# Interface chemistry of a minibinder against a YdcF family protein

The starting design is a 68-residue minibinder that lays its second and third helices against a YdcF family protein from Alteromonadales. All structures and outcomes described here are computed predictions, and none has been confirmed by experiment.

Target sequence: MSELILQLGAPNLANGQLSSIAQARCETTFHCWQQAPSQFIMCTGGFGAHFNQSTRLHANWVQDYLVNLGVPSDKFLAPVASRFTFEDASLSLAPLTELKTRFGLTQLTLVTSDFHMPRVQLIFNALLLSGAQPLLRRDQLIYLPAPTPLPKPEQQALVAHEQSVMAREQHNIAAYQQALAPIKKS

Starting binder sequence: SEKEEIRELLKRYINDPNSLSDEEKRALYDYLDAHLDEVLEDFPELNEDGGMTIDSAFIMLRVYMKQQ

Co-folded model of the target and the binder:
């Protein structure tokens, strides 16, 4: 188990089903998996009032979709029950570190929507590639964007929202890094 | 109320993370971990002060709790 696909969660529809955005991510993951079926898949997405109000983890809905497309159920690792984008990265660190330590993680392919990639790359680069002991080298991390199956005005609104939250995300990264810093001598 | 106690702990933490005891940090973390969406809806003014946001405070608390 040296190669892993990590699919990031997207909000469920109000009825609890996967959105067209989430389905496009699933189709992208499936195509990637078909190119090298020995890869494992880990999915993110838990619960949240504005994310997933169903009785099941978003990641479990994603897994069911991929199984229905033809991915064997034994290809899935335990899901990451993230509630927002920063948690996609921060909660993935422990299971990714465990996989690297025990089995050797040589490649991580990260699937999210094209409009979301700038923010996702900002977070994952900071948490996976930086610091004194980075989890991965840059050449081990592949960002694979899924197309967004929505009309252009709606895609523009999604991009505008992403731009509006980038500063907040940089603060989240800084807070995380500050909390990890060694305690200074008084 | 519990909600008002948490608001006060959160405001203190945002102002100065060292102003809370370990027990207070754990209580705040446990509440935020269970109720983050509700806290974001109930106390939006805590995100308006130009300092640490509720999200950032929760992220920092999680790191501290994992170090325990």
């Amino acid at each position: 188990m040296s190669e892993l696909i990590l699919q990031l969660g997207a909000p469920n529809l109000a009825n609890g089903q996967l959105s067209s955005i989430a389905q496009a991510r699933c189709e992208t993951t499936f195509h990637c998996w078909q190119q090298a079926p020995s890869q494992f898949i880990m999915c993110t997405g838990g619960f949240g009032a504005h994310f997933n109000q169903s009785t099941r983890l978003h990641a479990n809905w994603v897994q069911d979709y991929l199984v229905n497309l033809g991915v064997p159920s034994d290809k899935f690792l335990a899901p990451v029950a993230s509630r927002f984008t920063f948690e996609d990265a921060s909660l993935s660190l422990a299971p990714l570190t465990e996989l690297k330590t025990r089995f050797g993680l040589t490649q991580l392919t990260l699937v999210t929507s094209d409009f979301h990639m700038p923010r996702v790359q900002l977070i994952f680069n900071a948490l996976l590639l930086s610091g004194a002991q980075p989890l991965l080298r840059r050449d081990q991390l592949i960002y694979l964007p899924a197309p967004t199956p929505l009309p252009k005005p709606e895609q523009q609104a999604l991009v505008a929202h992403e731009q509006s939250v980038m500063a907040r995300e940089q603060h989240n990264i800084a807070a995380y890094q500050q909390a990890l810093a060694p305690i200074k001598k008084s | 109320s519990e909600k008002e106690e948490i608001r006060e702990l959160l405001k203190r933490y945002i102002n100065d993370p060292n102003s809370l005891s370990d027990e207070e940090k754990r209580a705040l973390y446990d509440y935020l971990d269970a109720h983050l969406d509700e806290v974001l809806e109930d106390f939006p003014e805590l995100n308006e002060d130009g300092g640490m946001t509720i999200d950032s405070a929760f992220i920092m608390l999680r790191v501290y709790m994992k170090q325990q």

Helix 2 of the binder meets the target's loops. Its Asp33 forms a salt bridge and a backbone hydrogen bond with target Arg83, and Leu36 rests on target Phe84. Asp37 lies against target Gly48 and Ala49, hydrogen bonding to the latter's backbone, while Glu41 hydrogen bonds to target His50.

On binder helix 3, Phe58 covers target Arg83 and Phe84, and Ile59, Met60, Val63 and Tyr64 line a surface formed by target Phe86 and the helical stretch from Asn172 to Leu180. Among the polar residues, Asp55 pairs with target Arg168, Ser56 hydrogen bonds to target Asn172, and Arg62 pairs with target Glu87 despite the nearby positive charge of Arg83.

## The target's Phe84 patch and the binder's connecting loop

Against the target, the Leu36Phe + Asp55Gln mutant is predicted to perform far better than the starting design. Phe36 keeps the contact with target Phe84, now through an aromatic ring. Gln55 gives up the salt bridge to target Arg168 and also settles on Phe84, while binder Asp49 takes over the pairing with Arg168 and binder Met52 meets target Arg168 and Glu169. Fuller coverage of Phe84 may explain the gain, though neither substitution is tested alone. This mutant becomes the working design, on which further substitutions are made.

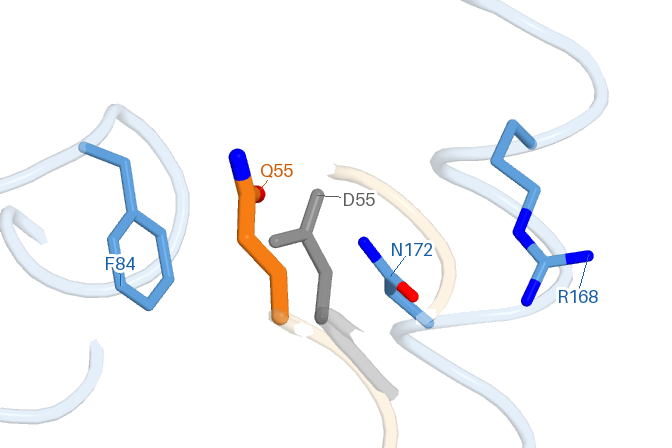
Asp55Gln is shown with the old side chain in gray, the new one in orange, and target Phe84, Arg168 and Asn172 in blue. Throughout, dashed lines are the polar contacts of just the one model drawn; some don't hold up in repeat predictions, and the text doesn't count them.

With Asp37Glu + Phe58Gly in place, predicted binding is far weaker than for the working design, and the binder has no reliable placement. Glycine removes the ring that covered target Arg83 and Phe84 and tends to destabilize helices, while the longer glutamate may misalign the hydrogen bond to target Ala49. Either could be responsible, and both are discarded.

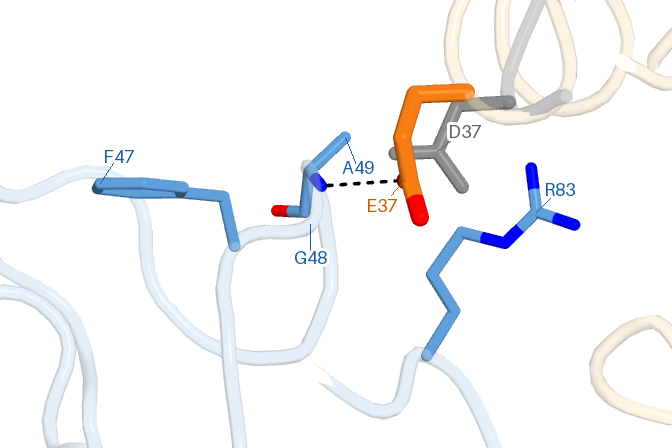
Asp37Glu is shown beside target Phe47, Gly48, Ala49 and Arg83.

For Gln55Glu + Gln67Arg, the computed verdict on binding is unfavorable, and neither is kept. Glu55 still lies on target Phe84, but brings a negative charge that may be costly to shield from water. At position 67, glutamine's hydrogen bond to the backbone of target Ala179 gives way to a glancing contact from arginine.

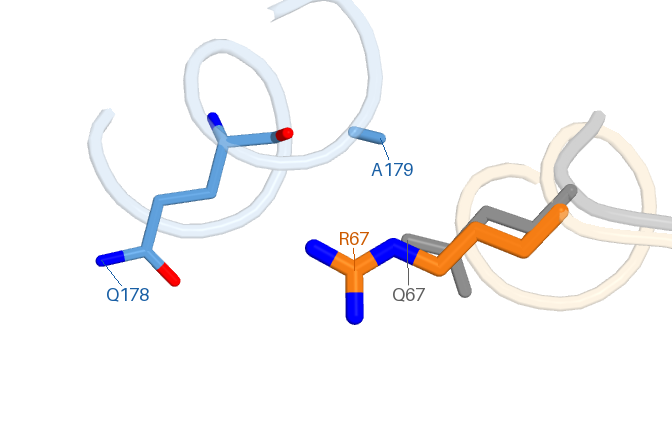
Gln67Arg is shown near target Gln178 and Ala179, with the old binder superposed on the new pose.

The Glu48Lys mutant performs better in the prediction than the working design and is carried forward. This binder loop position makes no persistent contact with the target as either glutamate or lysine, so the contacts do not explain the benefit of reversing its charge.

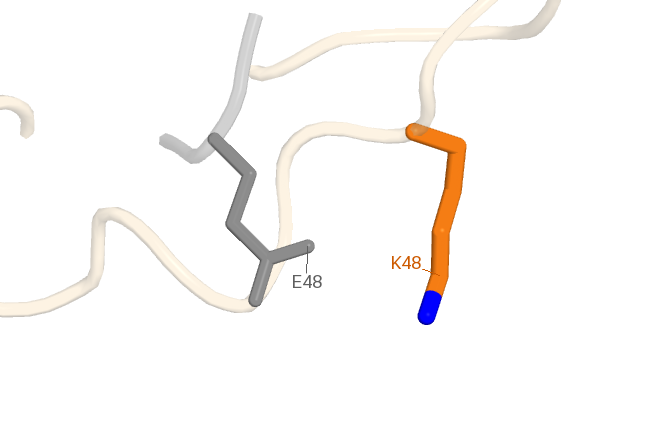
Glu48Lys is shown with the old binder superposed on the new pose and no target residue near enough to draw.

With Asp33Ser + Gln55Met + Phe58Lys + Gln67Lys, binding is expected to be far weaker, and the working design stands. No dependable pose emerges, so any explanation rests on the earlier contacts. Serine cannot form the salt bridge to target Arg83, and Lys58 would put a positive charge beside that arginine in place of an aromatic ring. Methionine would forfeit the hydrogen bond that Gln55 now makes to target Asn172. Gln67 only grazes the target in the working design.

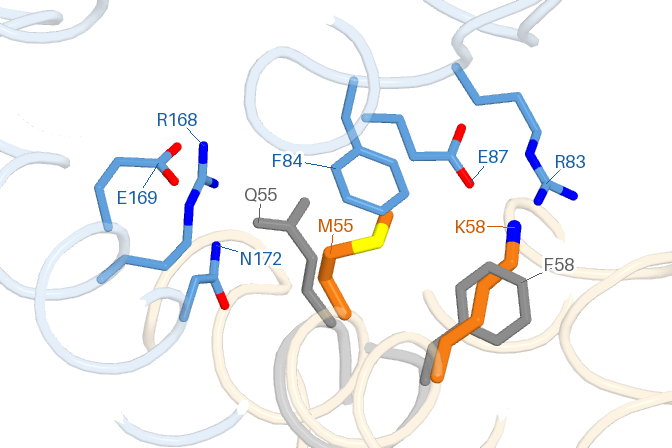
Gln55Met and Phe58Lys are overlaid on the earlier pose, among target Arg83, Phe84, Glu87 and Asn172.

For Gly50Met + Gly51Thr, the modelled verdict is strongly unfavorable, and both glycines stay. Binder Gly50 makes a backbone hydrogen bond to target His171 that Met50 loses, whereas position 51 brushes His171 either way. Glycine permits backbone angles that are difficult for other residues, and the loop may need that freedom to reach the histidine.

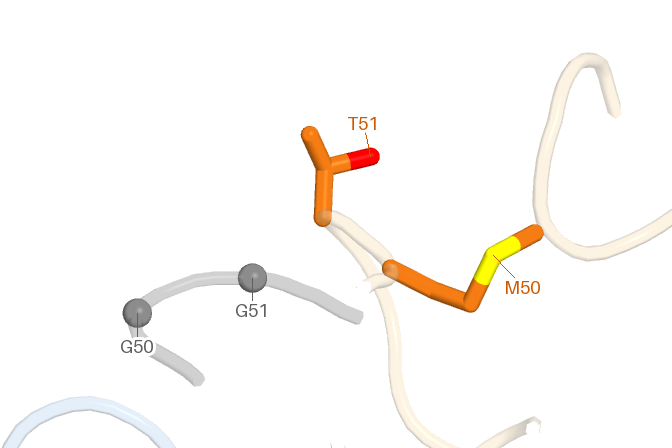
Gly50Met and Gly51Thr are shown with the old binder superposed on the new pose and no target residue within drawing range.

## The central faces of binder helices 2 and 3

The Phe36Met + Asp37Pro + Phe58Leu + Met60Ile mutant is predicted to perform far worse than the working design and is set aside. Met36 touches both target Arg83 and Phe84, but the other positions lose contacts. Pro37 lacks the hydrogen bond to target Ala49, Leu58 no longer reaches target Arg83, and Ile60 loses target Gln178. Proline may also distort helix 2, so several causes are plausible.

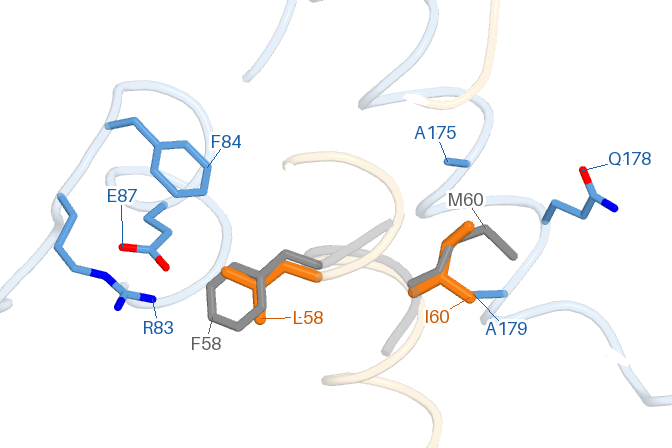
Phe58Leu and Met60Ile are shown with target Arg83, Phe84, Ala175, Gln178 and Ala179.

With Ile59Gln + Val63Ser in place, computed binding is far weaker, and the pair is rejected. In the working design, Ile59 sits among target Phe84, Phe86, Asn172 and Tyr176, and Val63 lies against target Tyr176, Ala179 and Leu180. The mutant cannot be placed with confidence, probably because polar side chains gain little by shedding water against this largely hydrophobic surface.

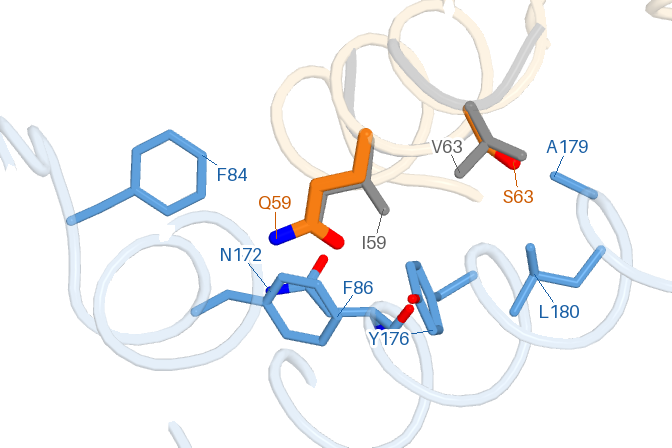
Ile59Gln and Val63Ser are overlaid on the earlier pose, facing target Phe84, Phe86, Tyr176 and Leu180.

For Gly51Glu + Phe58Tyr + Val63Ile + Gln67Gly, the predicted effect on binding is strongly unfavorable, and none is retained. The pose is uncertain, leaving no new contacts to interpret. Tyrosine and isoleucine enlarge side chains already seated against target Phe84 and Tyr176, respectively, and might crowd them. Positions 51 and 67 previously made only slight contact, but removing or adding glycine could alter the backbone.

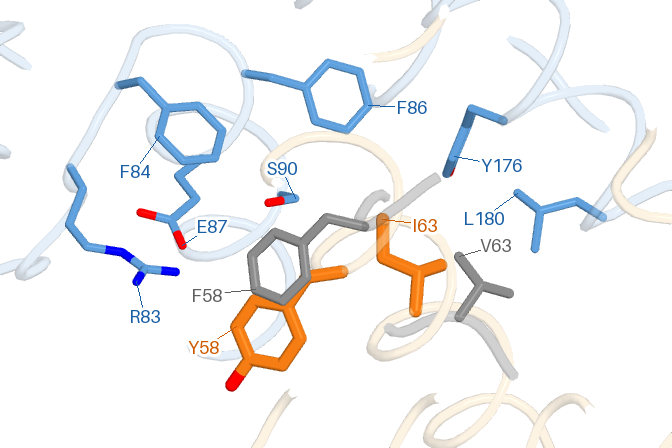
Val63Ile and Phe58Tyr are shown with target Arg83, Phe84, Phe86, Tyr176 and Leu180.

The single mutant Phe36Pro performs far worse in the model, so Phe36 remains. Proline contacts target Arg83 instead of Phe84, and binder Ile59 also loses its contact with Phe84. The penalty may reflect both the uncovering of that ring and the disruption of helix 2 by a residue that cannot donate a backbone hydrogen bond.

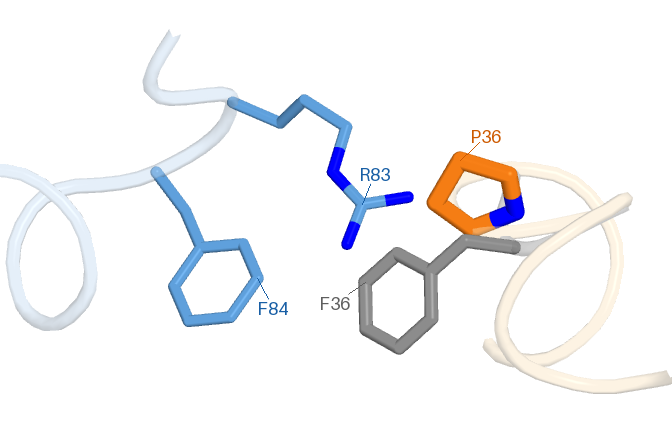
Phe36Pro is shown beside target Arg83 and Phe84.

With Asp37Gly + Glu41Asp + Phe58Asn + Met60Phe, predicted binding is far weaker, and the working design is unchanged. No credible arrangement of the complex is found. Gly37 and Asn58 would remove much of the contact with the target loops around Ala49 and Phe84, and a rigid Phe60 may fit poorly where methionine lies along target Ala175, Gln178 and Ala179. Glu41 has only marginal contact with target Ala49 and His50 to lose.

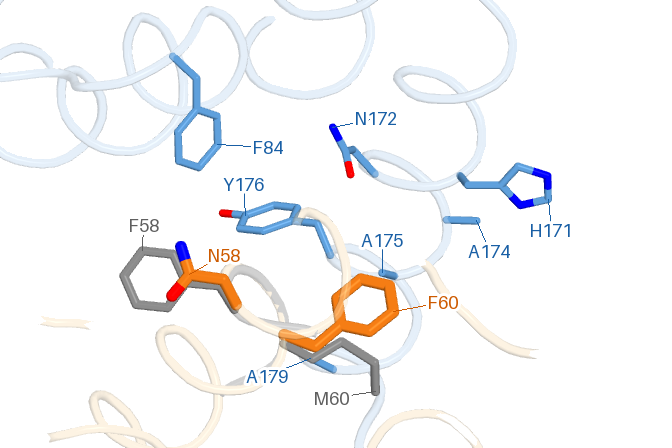
Met60Phe and Phe58Asn are overlaid on the earlier pose, near target Phe84, Asn172, Ala175 and Ala179.

For Glu41Ala + Phe58Tyr + Arg62Lys + Val63Thr, the computed verdict is unfavorable, and the set is dropped. Most contacts survive: Tyr58 covers the same residues and adds a hydrogen bond to target Arg83, Lys62 still pairs with target Glu87, and Thr63 keeps valine's neighbors. Binder Gln67 even gains a hydrogen bond to the backbone of target Leu180. However, Lys62 loses arginine's contact with target Leu91, Ala41 has no lasting contact, and threonine brings a hydroxyl to a nonpolar patch. These costs may outweigh the added bonds.

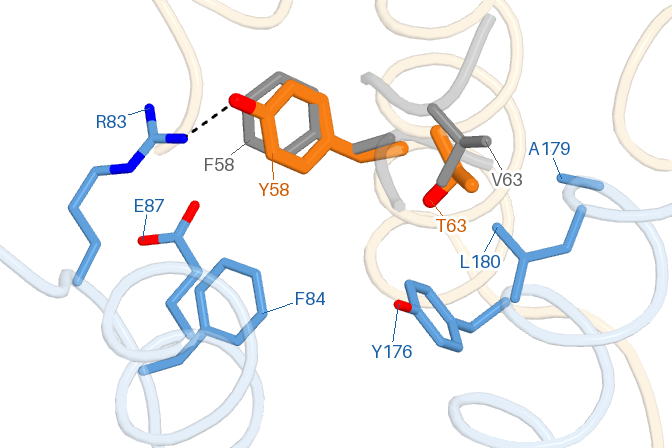
Val63Thr and Phe58Tyr are shown with target Arg83, Phe84, Tyr176, Ala179 and Leu180.

## The interface rim and adjoining contacts

Against the target, Leu40Met + Glu45Asp + Lys66Glu + Gln67Arg is predicted to perform better, and all four enter the working design. Where Gln67 only skimmed the surface, Arg67 hydrogen bonds to the backbone of target Ala179, Leu180 and Ala181, although binder Ser56 loses a hydrogen bond to target Asn172. The other substituted positions make no sustained contact. Arginine suits the exposed carbonyls at the end of a target helix, making it a plausible contributor. It did not form these bonds alongside Gln55Glu, however, so its value seems to depend on context.

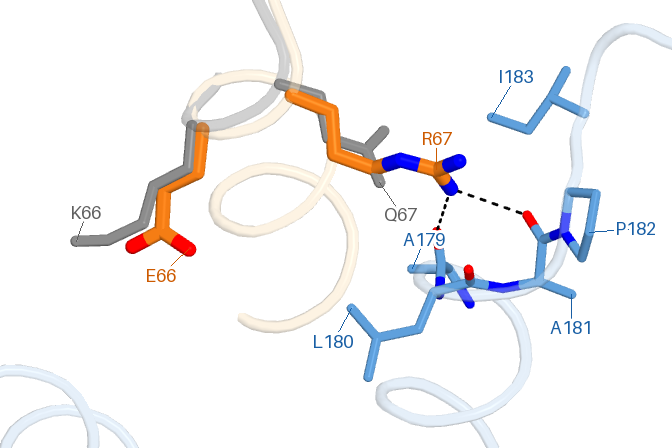
Gln67Arg and Lys66Glu are shown beside target Ala179, Leu180, Ala181 and Pro182.

With Pro17Thr + Asp30Arg + Pro44Ser in place, modelled binding is stronger, and all three are carried forward. Thr17, in a binder loop, gains a faint contact with target Gln178, while positions 30 and 44 have no consistent contact before or after. The contacts explain little here, and replacing the prolines may instead help the binder's own geometry.

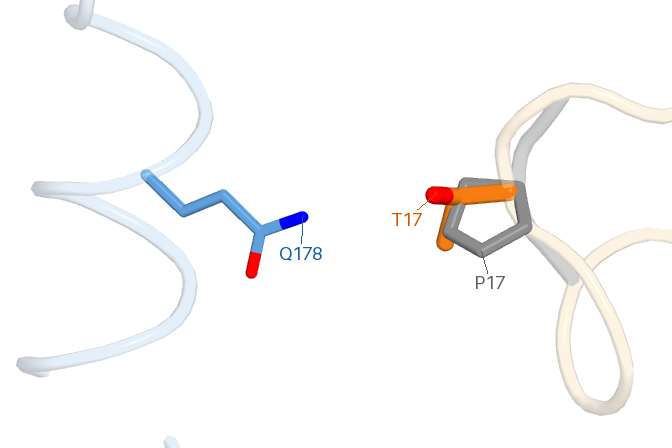
Pro17Thr is shown near target Gln178.

For Tyr29Phe + Phe36Leu + Thr53Gly, the predicted verdict is neutral, and the mutant is not adopted. Leu36 retains target Phe84 but loses Arg83, which Phe36 also touches in the working design. Gly53 drops a slight contact with target Asn172 as binder Gln55 and Ser56 gain contacts there, and position 29 stays out of the interface. Leucine thus appears adequate at position 36 in this setting, which cautions against crediting the earlier gain to phenylalanine alone.

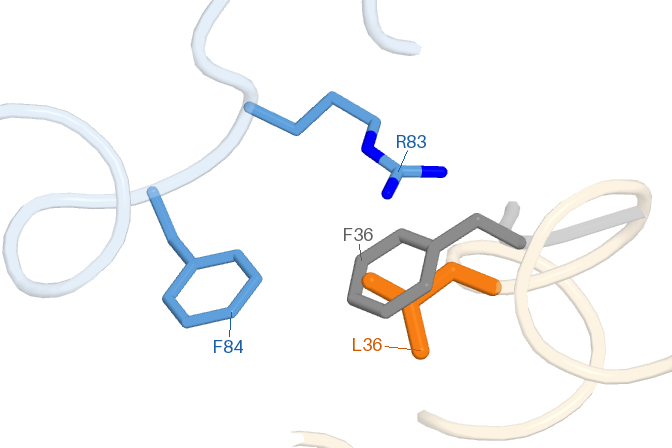
Phe36Leu is shown beside target Arg83 and Phe84.

The Asp33Glu + Met60Leu mutant is computed to perform far worse than the working design and is discarded. Glu33 preserves both interactions with target Arg83, but Leu60 loses target Gln178, and binder Val63 loses target Leu180. Isoleucine at position 60 also lost Gln178, suggesting that unbranched methionine has a reach that branched residues lack. A cost from the longer acid at position 33 cannot be excluded.

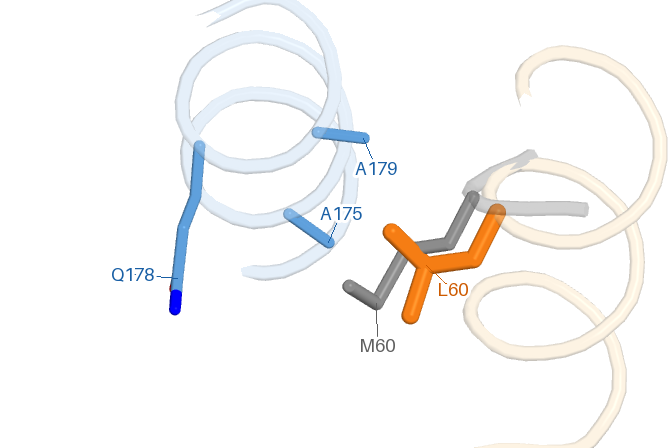
Met60Leu is shown with target Ala175, Gln178 and Ala179.

With Asp37Leu + Val63Met + Arg67Phe, binding is expected to be far weaker, and none is kept. The prediction yields no trustworthy pose. Leucine and phenylalanine side chains cannot hydrogen bond to the target backbone as Asp37 and Arg67 do, and methionine may be too long for valine's site beside target Tyr176.

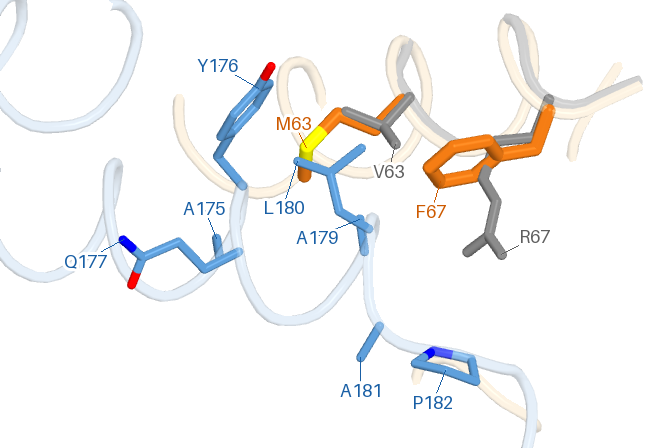
Val63Met and Arg67Phe are overlaid on the earlier pose, near target Tyr176, Ala179, Leu180 and Ala181.

## The interface as a whole

The best design carries Pro17Thr + Asp30Arg + Leu36Phe + Leu40Met + Pro44Ser + Glu45Asp + Glu48Lys + Asp55Gln + Lys66Glu + Gln67Arg. It is predicted to bind far better than the starting design, with a confidently modelled interface.

Final binder sequence: SEKEEIRELLKRYINDTNSLSDEEKRALYRYLDAHFDEVMEDFSDLNKDGGMTIQSAFIMLRVYMERQ

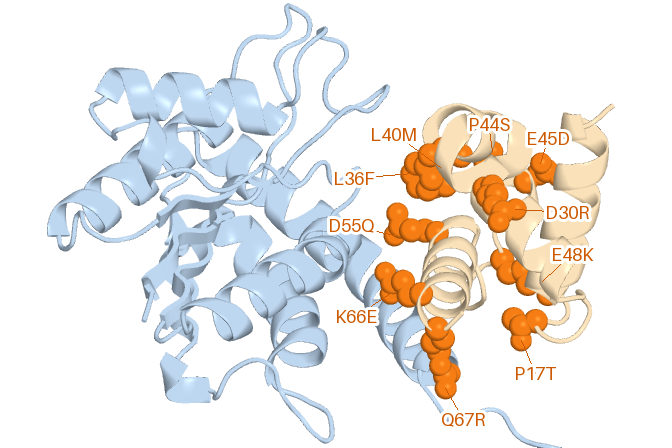
The final complex is shown with the target in pale blue, the binder in pale orange, and side chains that differ from the start as orange spheres.

The predictions favor a binder that surrounds target Phe84 with phenylalanine or leucine at position 36, neutral glutamine at 55 and phenylalanine at 58. Hydrophobic Ile59 and Val63, together with flexible Met60, extend that surface along the target helix around Tyr176. Polar anchors border it: Asp33 to target Arg83, Asp37 to the backbone of target Ala49, Gly50 to target His171, Arg62 to target Glu87, and Arg67 to the end of the target helix. Substitutions outside the interface can also help, for reasons the contacts leave open.

The predictions disfavor proline at binder positions 36 and 37, small or charged residues at 58, polar residues at 59 and 63, branched residues at 60, and replacement of the loop glycines. Because most of these substitutions occur in combination, they are best read as tendencies of this interface, with the share of each residue still uncertain.